Interviewer: The target is a Cro/CI family transcriptional regulator from Pseudomonadota: MDALSRAVEIAKGQAALASAIGVKQQHVWNWLSRGRVPAEHCPAIERATAGAVRCEELRPDVAWGVLREQVEPTPEPAKAGA

The starting design is an antibody Fv: VH: EVQLVESGGGLVQPGGSLRLSCAASGFSITGYTIHWVRQAPGKGLEWVGWIYAKIGKTDYADSVKGRFTISADTSKNTAYLQMNSLRAEDTAVYYCARSSGKFAYWGQGTLVTVSS VL: DIQMTQSPSSLSASVGDRVTITCRASQDINKALAWYQQKPGKAPKLLIYSADTLESGVPSRFSGSGSGTDFTLTISSLQPEDFATYYCQQYNSQPYTFGQGTKVEIK

Here is the predicted structure of the unmutated complex.
């Protein structure tokens, strides 16, 4: 719930988020009211917030890790400091 | 317990600059948007702008855009409002607030007076 | 930008009275409407959000209603501690905007 509210703010409003993810404003309001965003819309919300709000925050009950592993990420050198 | 404490207000001449601080405790500012809201003496509330410190994203009301800058130091759990080119109409109590669209948590406010 | 207009600007009422304050948005804001109470020298306090949802710890004599453009805050039985100024705020779209305030005086 907090994650969806934050996504709405980052997008600058319910109407703005709805437009950015291709749904009606009423859908965003309904998700806020129920405290639950449909999993199918989480990737678009993550994209609309430029990664600021992650699918894992929106729906922690979904195994997003499986989907992230199937994408070949840009290799990240092991740059851990000491 | 969630707390926000503003500081840095004072008297400044028109055209001058001032930096306000918003020190947060009881939560990490990286998990929330932090907003600035101001209230001119005897007047209503005016939204100023916000920061989402996790990614450094900000936005501003048109009345302050280009003159005010919101920033954060996450290691100090503190947001800042840098006010430049101050005008008499910027005289107000400045509040910071933690937001989810509505403002459930506010600081006590800090007064900025812009006067010759 | 969405303009918020409150009515009345001020009112006087007796302890025990039912008080109604209205707020009108210049555009449809669905139910993205909050009400705040502010006492002199203090920060605003959130009373109601989503037009009709009572914030935790707020007395049940406060209630809100409305959707779209017309909204109402009601205090069912005014108490001496309810002397304050009340503001509505829309958070449907940025910039977030507030009504001009309604000052409630208790006689």
């Amino acid at each position: 719930m907090d994650a969806l509210s934050r996504a709405v703010e980052i997008a600058k409003g319910q109407a703005a988020l709805a437009s950015a993810i291709g749904v009606k404003q009423q859908h965003v309001w309904n998700w806020l009211s129920r405290g639950r965003v449909p999993a199918e819309h989480c990737p678009a919300i993550e994209r609309a917030t430029a990664g600021a709000v992650r699918c894992e925050e929106l729906r922690p009950d979904v195994a997003w890790g499986v989907l992230r592993e199937q994408v070949e990420p840009t290799p990240e050198p092991a740059k851990a400091g000491a | 317990e969630v707390q926000l404490v503003e500081s840095g207000g004072g008297l400044v001449q028109p055209g001058g600059s001032l930096r306000l601080s918003c020190a947060a405790s009881g939560f990490s500012i990286t998990g929330y948007t932090i907003h600035w809201v101001r209230q001119a003496p005897g007047k209503g509330l005016e939204w100023v702008g916000w920061i989402y410190a996790k990614i450094g994203k900000t936005d501003y009301a048109d009345s302050v855009k280009g003159r005010f800058t919101i920033s954060a130091d996450t290691s100090k759990n503190t947001a800042y409002l840098q006010m430049n080119s101050l005008r008499a109409e910027d005289t107000a109590v400045y509040y910071c607030a933690r937001s989810s669209g509505k403002f459930a948590y506010w600081g006590q406010g800090t007064l900025v007076t812009v006067s010759s | 930008d969405i303009q918020m207009t409150q009515s009345p600007s001020s009112l006087s009422a007796s302890v025990g009275d039912r008080v109604t304050i209205t707020c009108r948005a210049s555009q449809d804001i669905n139910k993205a409407l909050a009400w705040y109470q502010q006492k002199p020298g203090k920060a605003p306090k959130l009373l109601i959000y989503s037009a009709d949802t009572l914030e935790s710890g707020v007395p049940s004599r406060f209630s809100g209603s409305g959707s779209g453009t017309d909204f109402t805050l009601t205090i069912s039985s005014l108490q001496p501690e309810d002397f304050a100024t009340y503001y509505c705020q829309q958070y449907n779209s940025q910039p977030y905007t507030f009504g001009q305030g309604t000052k409630v005086e208790i006689k």

How does it sit?

Designer: Its heavy chain (HC) and light chain (LC) surround the target's Glu9 with hydrogen bonds. HC also covers target Arg6, Ile10 and Ala52, while LC reaches Gln14, Gln25 and Trp29. Numbering is sequential along each chain, and residues without HC or LC are the target's. Nothing here has been made or measured; structures and binding effects are all predictions.

Interviewer: The opening round changes LC asparagine 92, which hydrogen-bonds to Gln25 and, backbone to backbone, Gln14, to phenylalanine. What happens?

Designer: Predicted affinity increases, making this the best design so far. The backbone bond survives, the ring packs against both glutamines, and LC Asn30 now bonds to Gln25. Covering more surface probably helps.

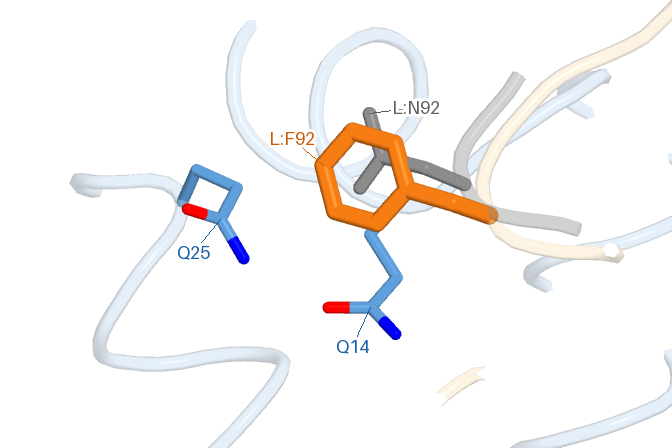
LC asparagine 92 to phenylalanine near Gln14 and Gln25, with old side chain gray, new orange and target blue. The close-ups each come from a single predicted structure, whose polar contacts are dashed; the discussion ignores those that don't recur across predictions.

Interviewer: HC Tyr52 lies against Arg6, Ile10 and Ala52. What about tyrosine 52 to arginine?

Designer: Predicted affinity falls sharply, and no reliable pose emerges. A positive charge probably suits neither Arg6 nor its nonpolar neighbors.

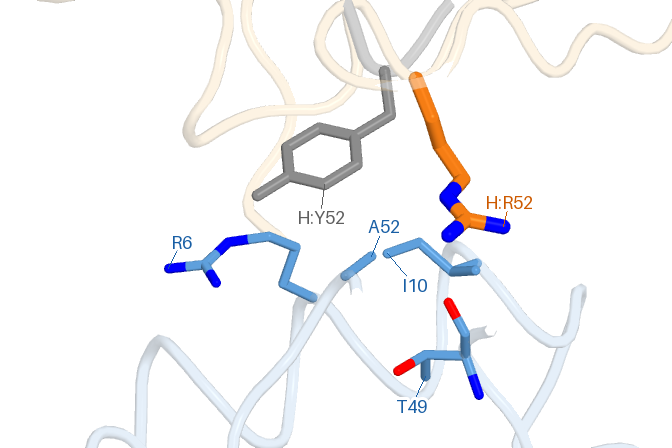
HC tyrosine 52 to arginine, overlaid on the earlier pose near Arg6, Ile10 and Ala52.

Interviewer: And HC glycine 31, whose backbone bonds to Arg6, to lysine?

Designer: Predicted affinity holds steady. The bond remains, and the side chain adds no contact.

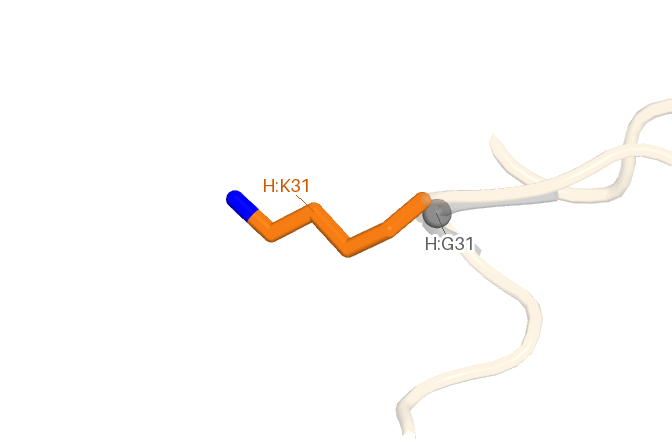
HC glycine 31 to lysine, with no target residue close enough to draw.

Interviewer: Next come HC isoleucine 55 to valine, lysine 57 to leucine and lysine 102 to tyrosine. The first touches Ala52, the second Ile10, the third nothing consistently.

Designer: Together they are predicted to stabilize the complex, and they carry forward. Those contacts persist, and HC Tyr52 gains a hydrogen bond to Arg6. Leucine plausibly suits nonpolar Ile10 better than lysine does, but no edit can be credited alone.

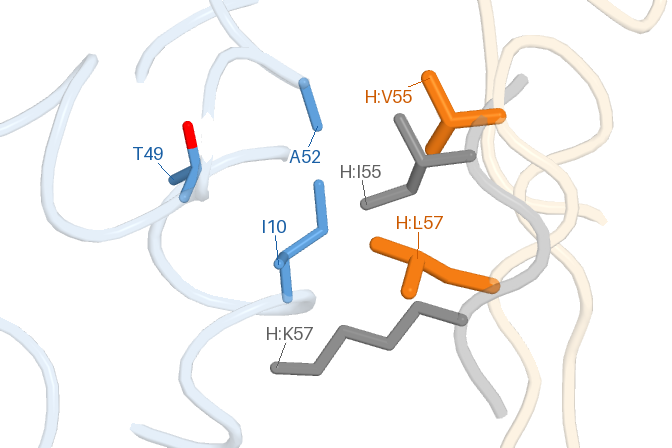
HC lysine 57 to leucine and isoleucine 55 to valine near Ile10 and Ala52.

Interviewer: HC Ser100 grazes Asp2 and Ser5. How does serine 100 to glutamine fare?

Designer: Predicted affinity is essentially unchanged. Glutamine bonds to Asp2, perhaps merely replacing bonds to water.

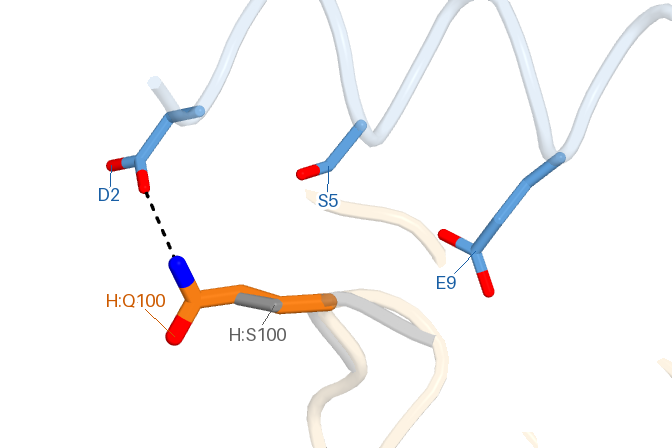
HC serine 100 to glutamine near Asp2, Ser5 and Glu9.

Interviewer: What of HC glycine 31 to lysine on the updated design, where that backbone still holds Arg6?

Designer: Again, predicted affinity hardly moves. That bond stays, though LC Asn30 loses its bond to Gln25.

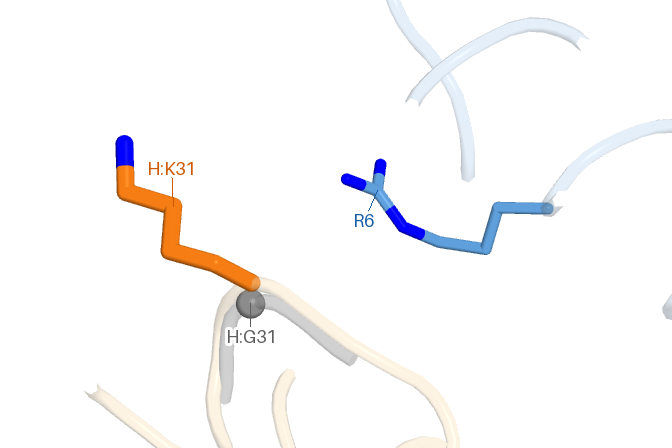
HC glycine 31 to lysine near Arg6.

Interviewer: Suppose HC glycine 31 to lysine and serine 100 to glutamine join LC tyrosine 91, which has no lasting contact, to phenylalanine?

Designer: The variant is predicted to bind about as tightly. The Asp2 bond appears and LC Tyr96 packs against Glu9, while LC Asn30 releases Gln25. The best design so far stands.

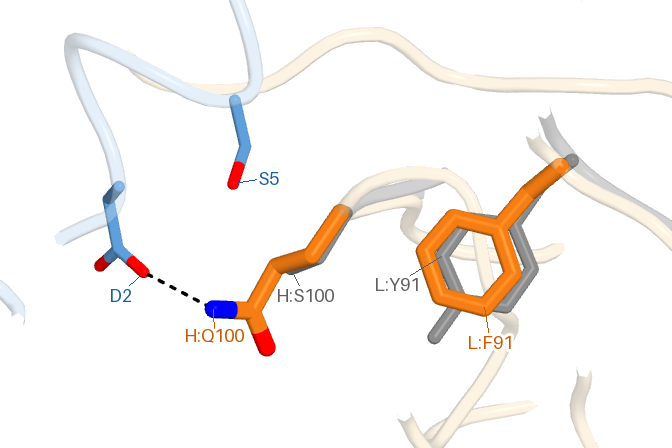
HC serine 100 to glutamine and LC tyrosine 91 to phenylalanine near Asp2 and Ser5.

Interviewer: Now LC asparagine 30 to tyrosine, phenylalanine 92 to alanine and tyrosine 96 to arginine. The originals bond to Gln25, cover Gln14 and Gln25, and bond to Glu9, respectively.

Designer: Predicted affinity decreases. LC Tyr30 meets Trp29 and LC Arg96 forms a salt bridge with Glu9, but LC Ala92 keeps only its backbone bond, and LC Gln94 loses its bond to Glu9. The losses may outweigh the gains.

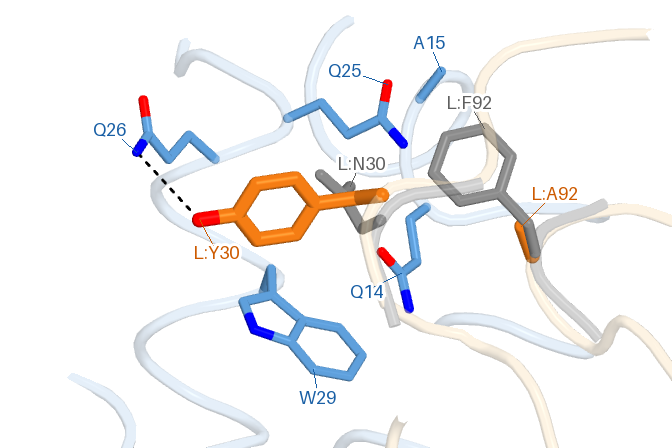
LC phenylalanine 92 to alanine and asparagine 30 to tyrosine near Gln14, Gln25 and Trp29.

Interviewer: HC Tyr32 brushes Asp2 and Arg6. What does tyrosine 32 to arginine do?

Designer: It leaves predicted affinity about level. A salt bridge forms with Asp2, but the cost of shedding water may offset it.

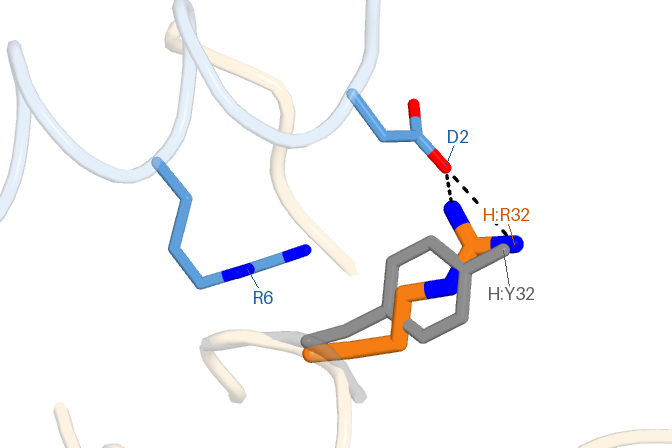
HC tyrosine 32 to arginine near Asp2 and Arg6.

Interviewer: Take HC leucine 57 to phenylalanine, HC serine 100 to aspartate and LC glutamine 94 to lysine. The leucine touches Ile10, the serine skims Asp2 and Ser5, and the glutamine holds Glu9's backbone and Lys12.

Designer: These are predicted to destabilize the complex greatly, leaving its pose uncertain. Like charges near Asp2 and Lys12 could be responsible.

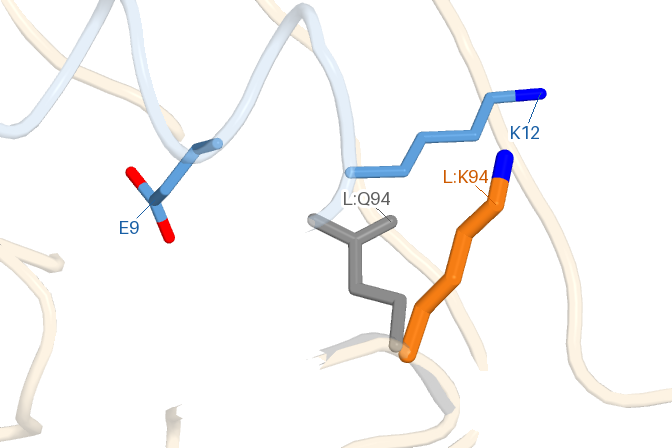
LC glutamine 94 to lysine, overlaid on the earlier pose near Glu9 and Lys12.

Interviewer: How about HC tyrosine 32 to lysine, HC tryptophan 50 to tyrosine and LC asparagine 30 to isoleucine? The tyrosine borders Asp2, the tryptophan covers Ile10, and the asparagine bonds to Gln25.

Designer: Predicted affinity falls steeply. HC Lys32 pairs with Asp2 and LC Ile30 touches Gln25 and Trp29, but HC Tyr50 scarcely reaches Ile10. HC Tyr52 also leaves Ala52, and LC Phe92 leaves Gln25, so looser packing is a likely cause.

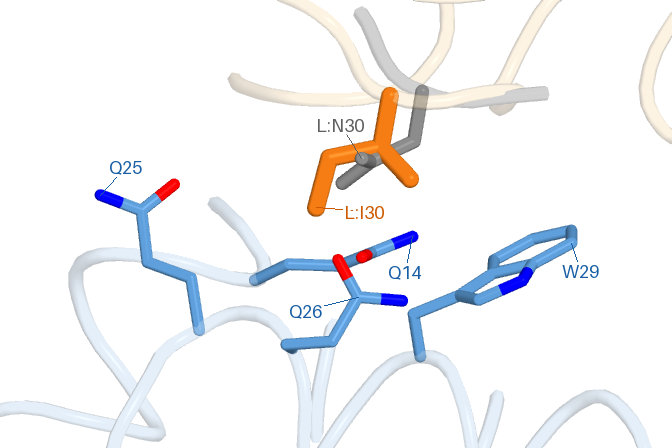
LC asparagine 30 to isoleucine near Gln25 and Trp29.

Interviewer: Then HC tryptophan 50 to alanine, HC glycine 101 to asparagine and LC serine 50 to leucine? These sit against Ile10, bond through the backbone to Glu9, and graze Trp29, respectively.

Designer: The variant is predicted to bind far more weakly, with no dependable pose. Uncovering Ile10 or crowding Glu9 might explain it.

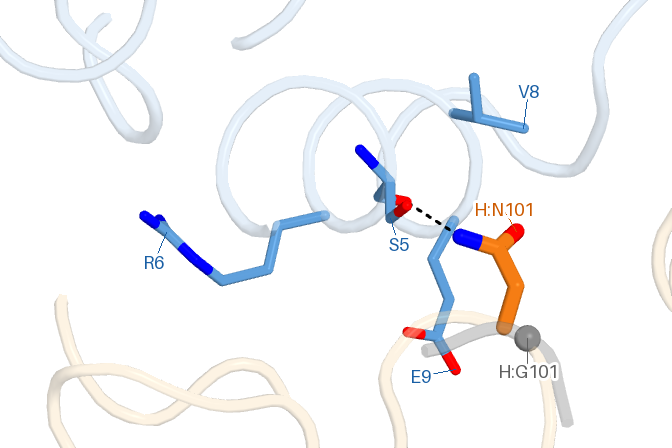
HC glycine 101 to asparagine near Ser5, Arg6 and Glu9.

Interviewer: HC Ser99 bonds to Glu9, LC Ala32 skims Gln14, and LC Phe92 covers Gln14 and Gln25. What follows from serine 99 to aspartate, alanine 32 to leucine and phenylalanine 92 to tyrosine?

Designer: A large decrease in predicted affinity. LC Leu32 packs against both glutamines and LC Tyr92 adds Ala15, but HC Asp99 loses the Glu9 bond and probably repels that carboxylate.

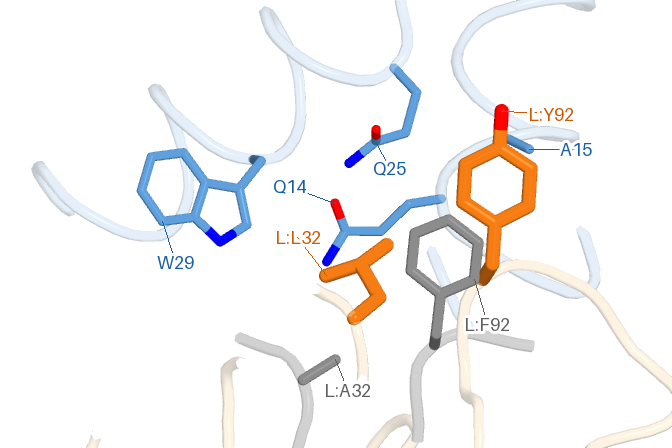
LC phenylalanine 92 to tyrosine and alanine 32 to leucine near Gln14, Ala15 and Gln25.

Interviewer: Consider HC glycine 31 to glutamine, HC leucine 57 to asparagine and LC lysine 31 to tryptophan, at contacts with Arg6, Ile10 and Trp29, respectively.

Designer: Predicted affinity falls. The Arg6 and Trp29 contacts remain, but HC Asn57 only brushes Ile10 and Ala52, suggesting that lost nonpolar packing contributes.

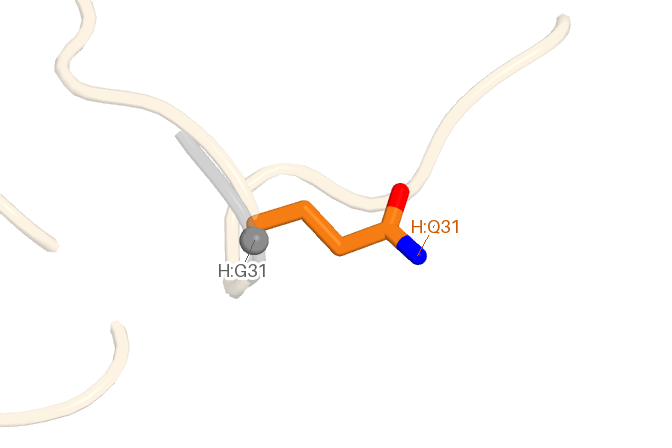
HC glycine 31 to glutamine, with no target residue close enough to draw.

Interviewer: And HC tyrosine 52 to glutamine, HC glycine 101 to serine and LC tyrosine 96 to arginine? The first holds Arg6, Ile10 and Ala52; the others bond to Glu9.

Designer: They are predicted to destabilize the complex severely. LC Arg96 pairs with Glu9, but HC Gln52 abandons Arg6 and HC Ser101 bonds to Ser5 instead of Glu9. HC Lys54's salt bridge to Glu57 and HC Leu57's Ile10 contact vanish too, suggesting a shifted fit.

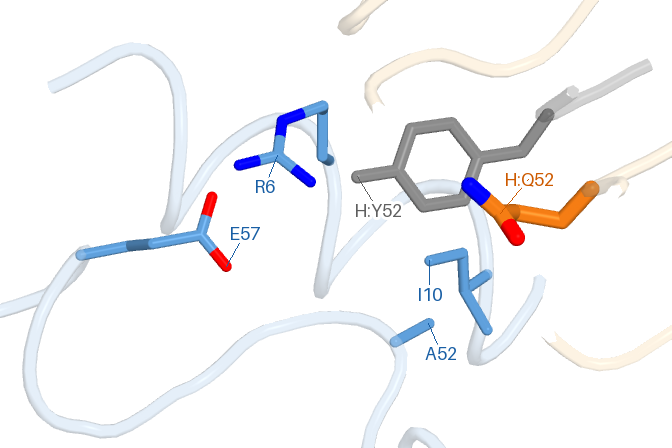
HC tyrosine 52 to glutamine near Arg6, Ile10, Ala52 and Glu57.

Interviewer: What about HC tyrosine 32 to phenylalanine, beside Asp2 and Arg6, with HC serine 99 to arginine and LC tyrosine 96 to alanine, replacing two Glu9 partners?

Designer: Predicted affinity decreases drastically, and no trustworthy pose results. Removing two hydroxyls from around Glu9 is a plausible cause.

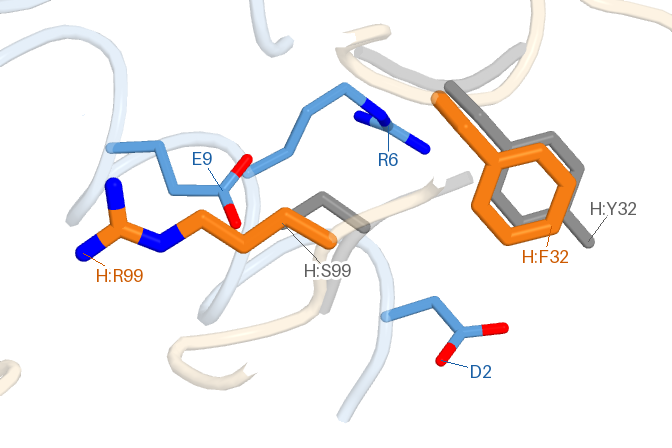
HC serine 99 to arginine and tyrosine 32 to phenylalanine near Asp2, Arg6 and Glu9.

Interviewer: HC Asp59 forms a salt bridge with Lys12, while HC Ser99 and HC Gly101 hold Glu9. How do aspartate 59 to valine, serine 99 to glycine and glycine 101 to arginine fare?

Designer: The variant is predicted to bind much more weakly, its placement unresolved. Two polar partners disappear, and arginine may not fit where glycine did.

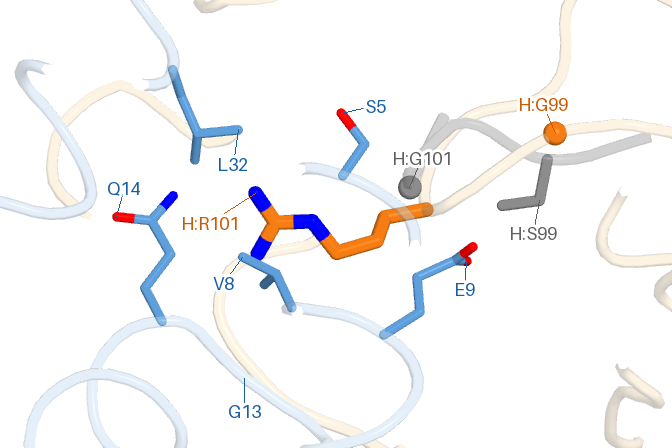
HC glycine 101 to arginine and serine 99 to glycine, overlaid on the earlier pose near Ser5, Val8 and Glu9.

Interviewer: And HC tyrosine 52, on Arg6, Ile10 and Ala52, to tryptophan?

Designer: Predicted affinity falls a long way. The ring still touches Arg6 and Ile10 but loses the Arg6 hydrogen bond and Ala52. HC Val55 leaves Ala52 and HC Lys54 leaves Glu57, so the extra bulk probably displaces the loop.

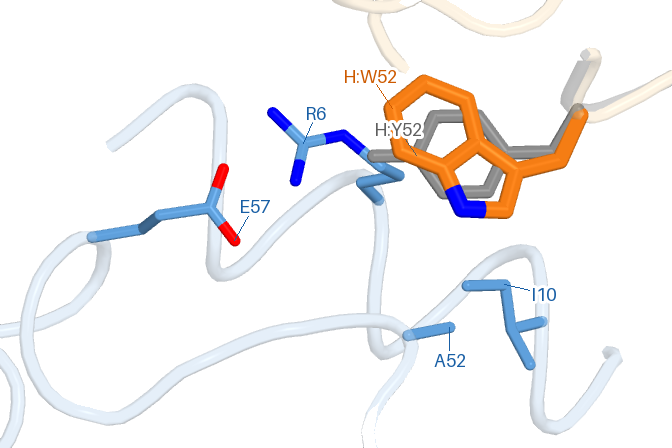
HC tyrosine 52 to tryptophan near Arg6, Ile10, Ala52 and Glu57.

Interviewer: Which design is best overall?

Designer: The one with LC Phe92 and HC Val55, Leu57 and Tyr102. It has a confidently modelled interface and is predicted to bind far more tightly than the start: VH: EVQLVESGGGLVQPGGSLRLSCAASGFSITGYTIHWVRQAPGKGLEWVGWIYAKVGLTDYADSVKGRFTISADTSKNTAYLQMNSLRAEDTAVYYCARSSGYFAYWGQGTLVTVSS VL: DIQMTQSPSSLSASVGDRVTITCRASQDINKALAWYQQKPGKAPKLLIYSADTLESGVPSRFSGSGSGTDFTLTISSLQPEDFATYYCQQYFSQPYTFGQGTKVEIK

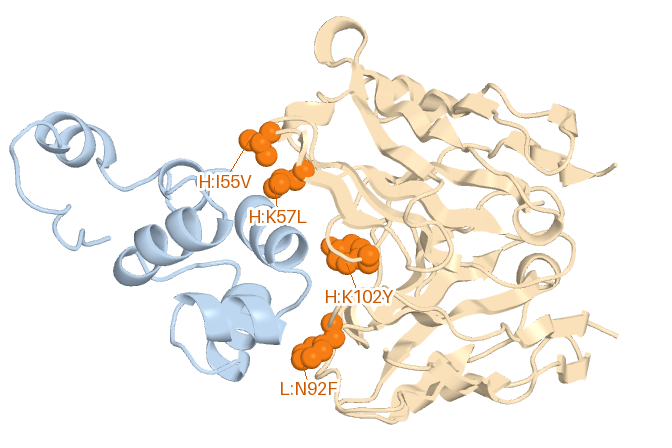
The final complex, target pale blue and binder pale orange, with changed side chains as orange spheres.

Interviewer: What does this target want?

Designer: The predictions favor surrounding Glu9 with neutral hydrogen-bond donors: HC Thr33, His35, Ser99 and the Gly101 backbone, plus LC Gln94 and Tyr96. They favor nonpolar cover for Ile10 and Ala52 from HC Trp50, Val55 and Leu57, tyrosine at HC 52 beside Arg6, and phenylalanine at LC 92 over Gln14 and Gln25. HC Asp59 and Lys54 supply opposite charges to Lys12 and Glu57.

Extra bonds to Asp2 bring no predicted gain. The predictions disfavor arginine or tryptophan at HC 52. Less certainly, since those edits come in groups, they argue against shrinking HC Trp50 or putting charge or bulk around Glu9.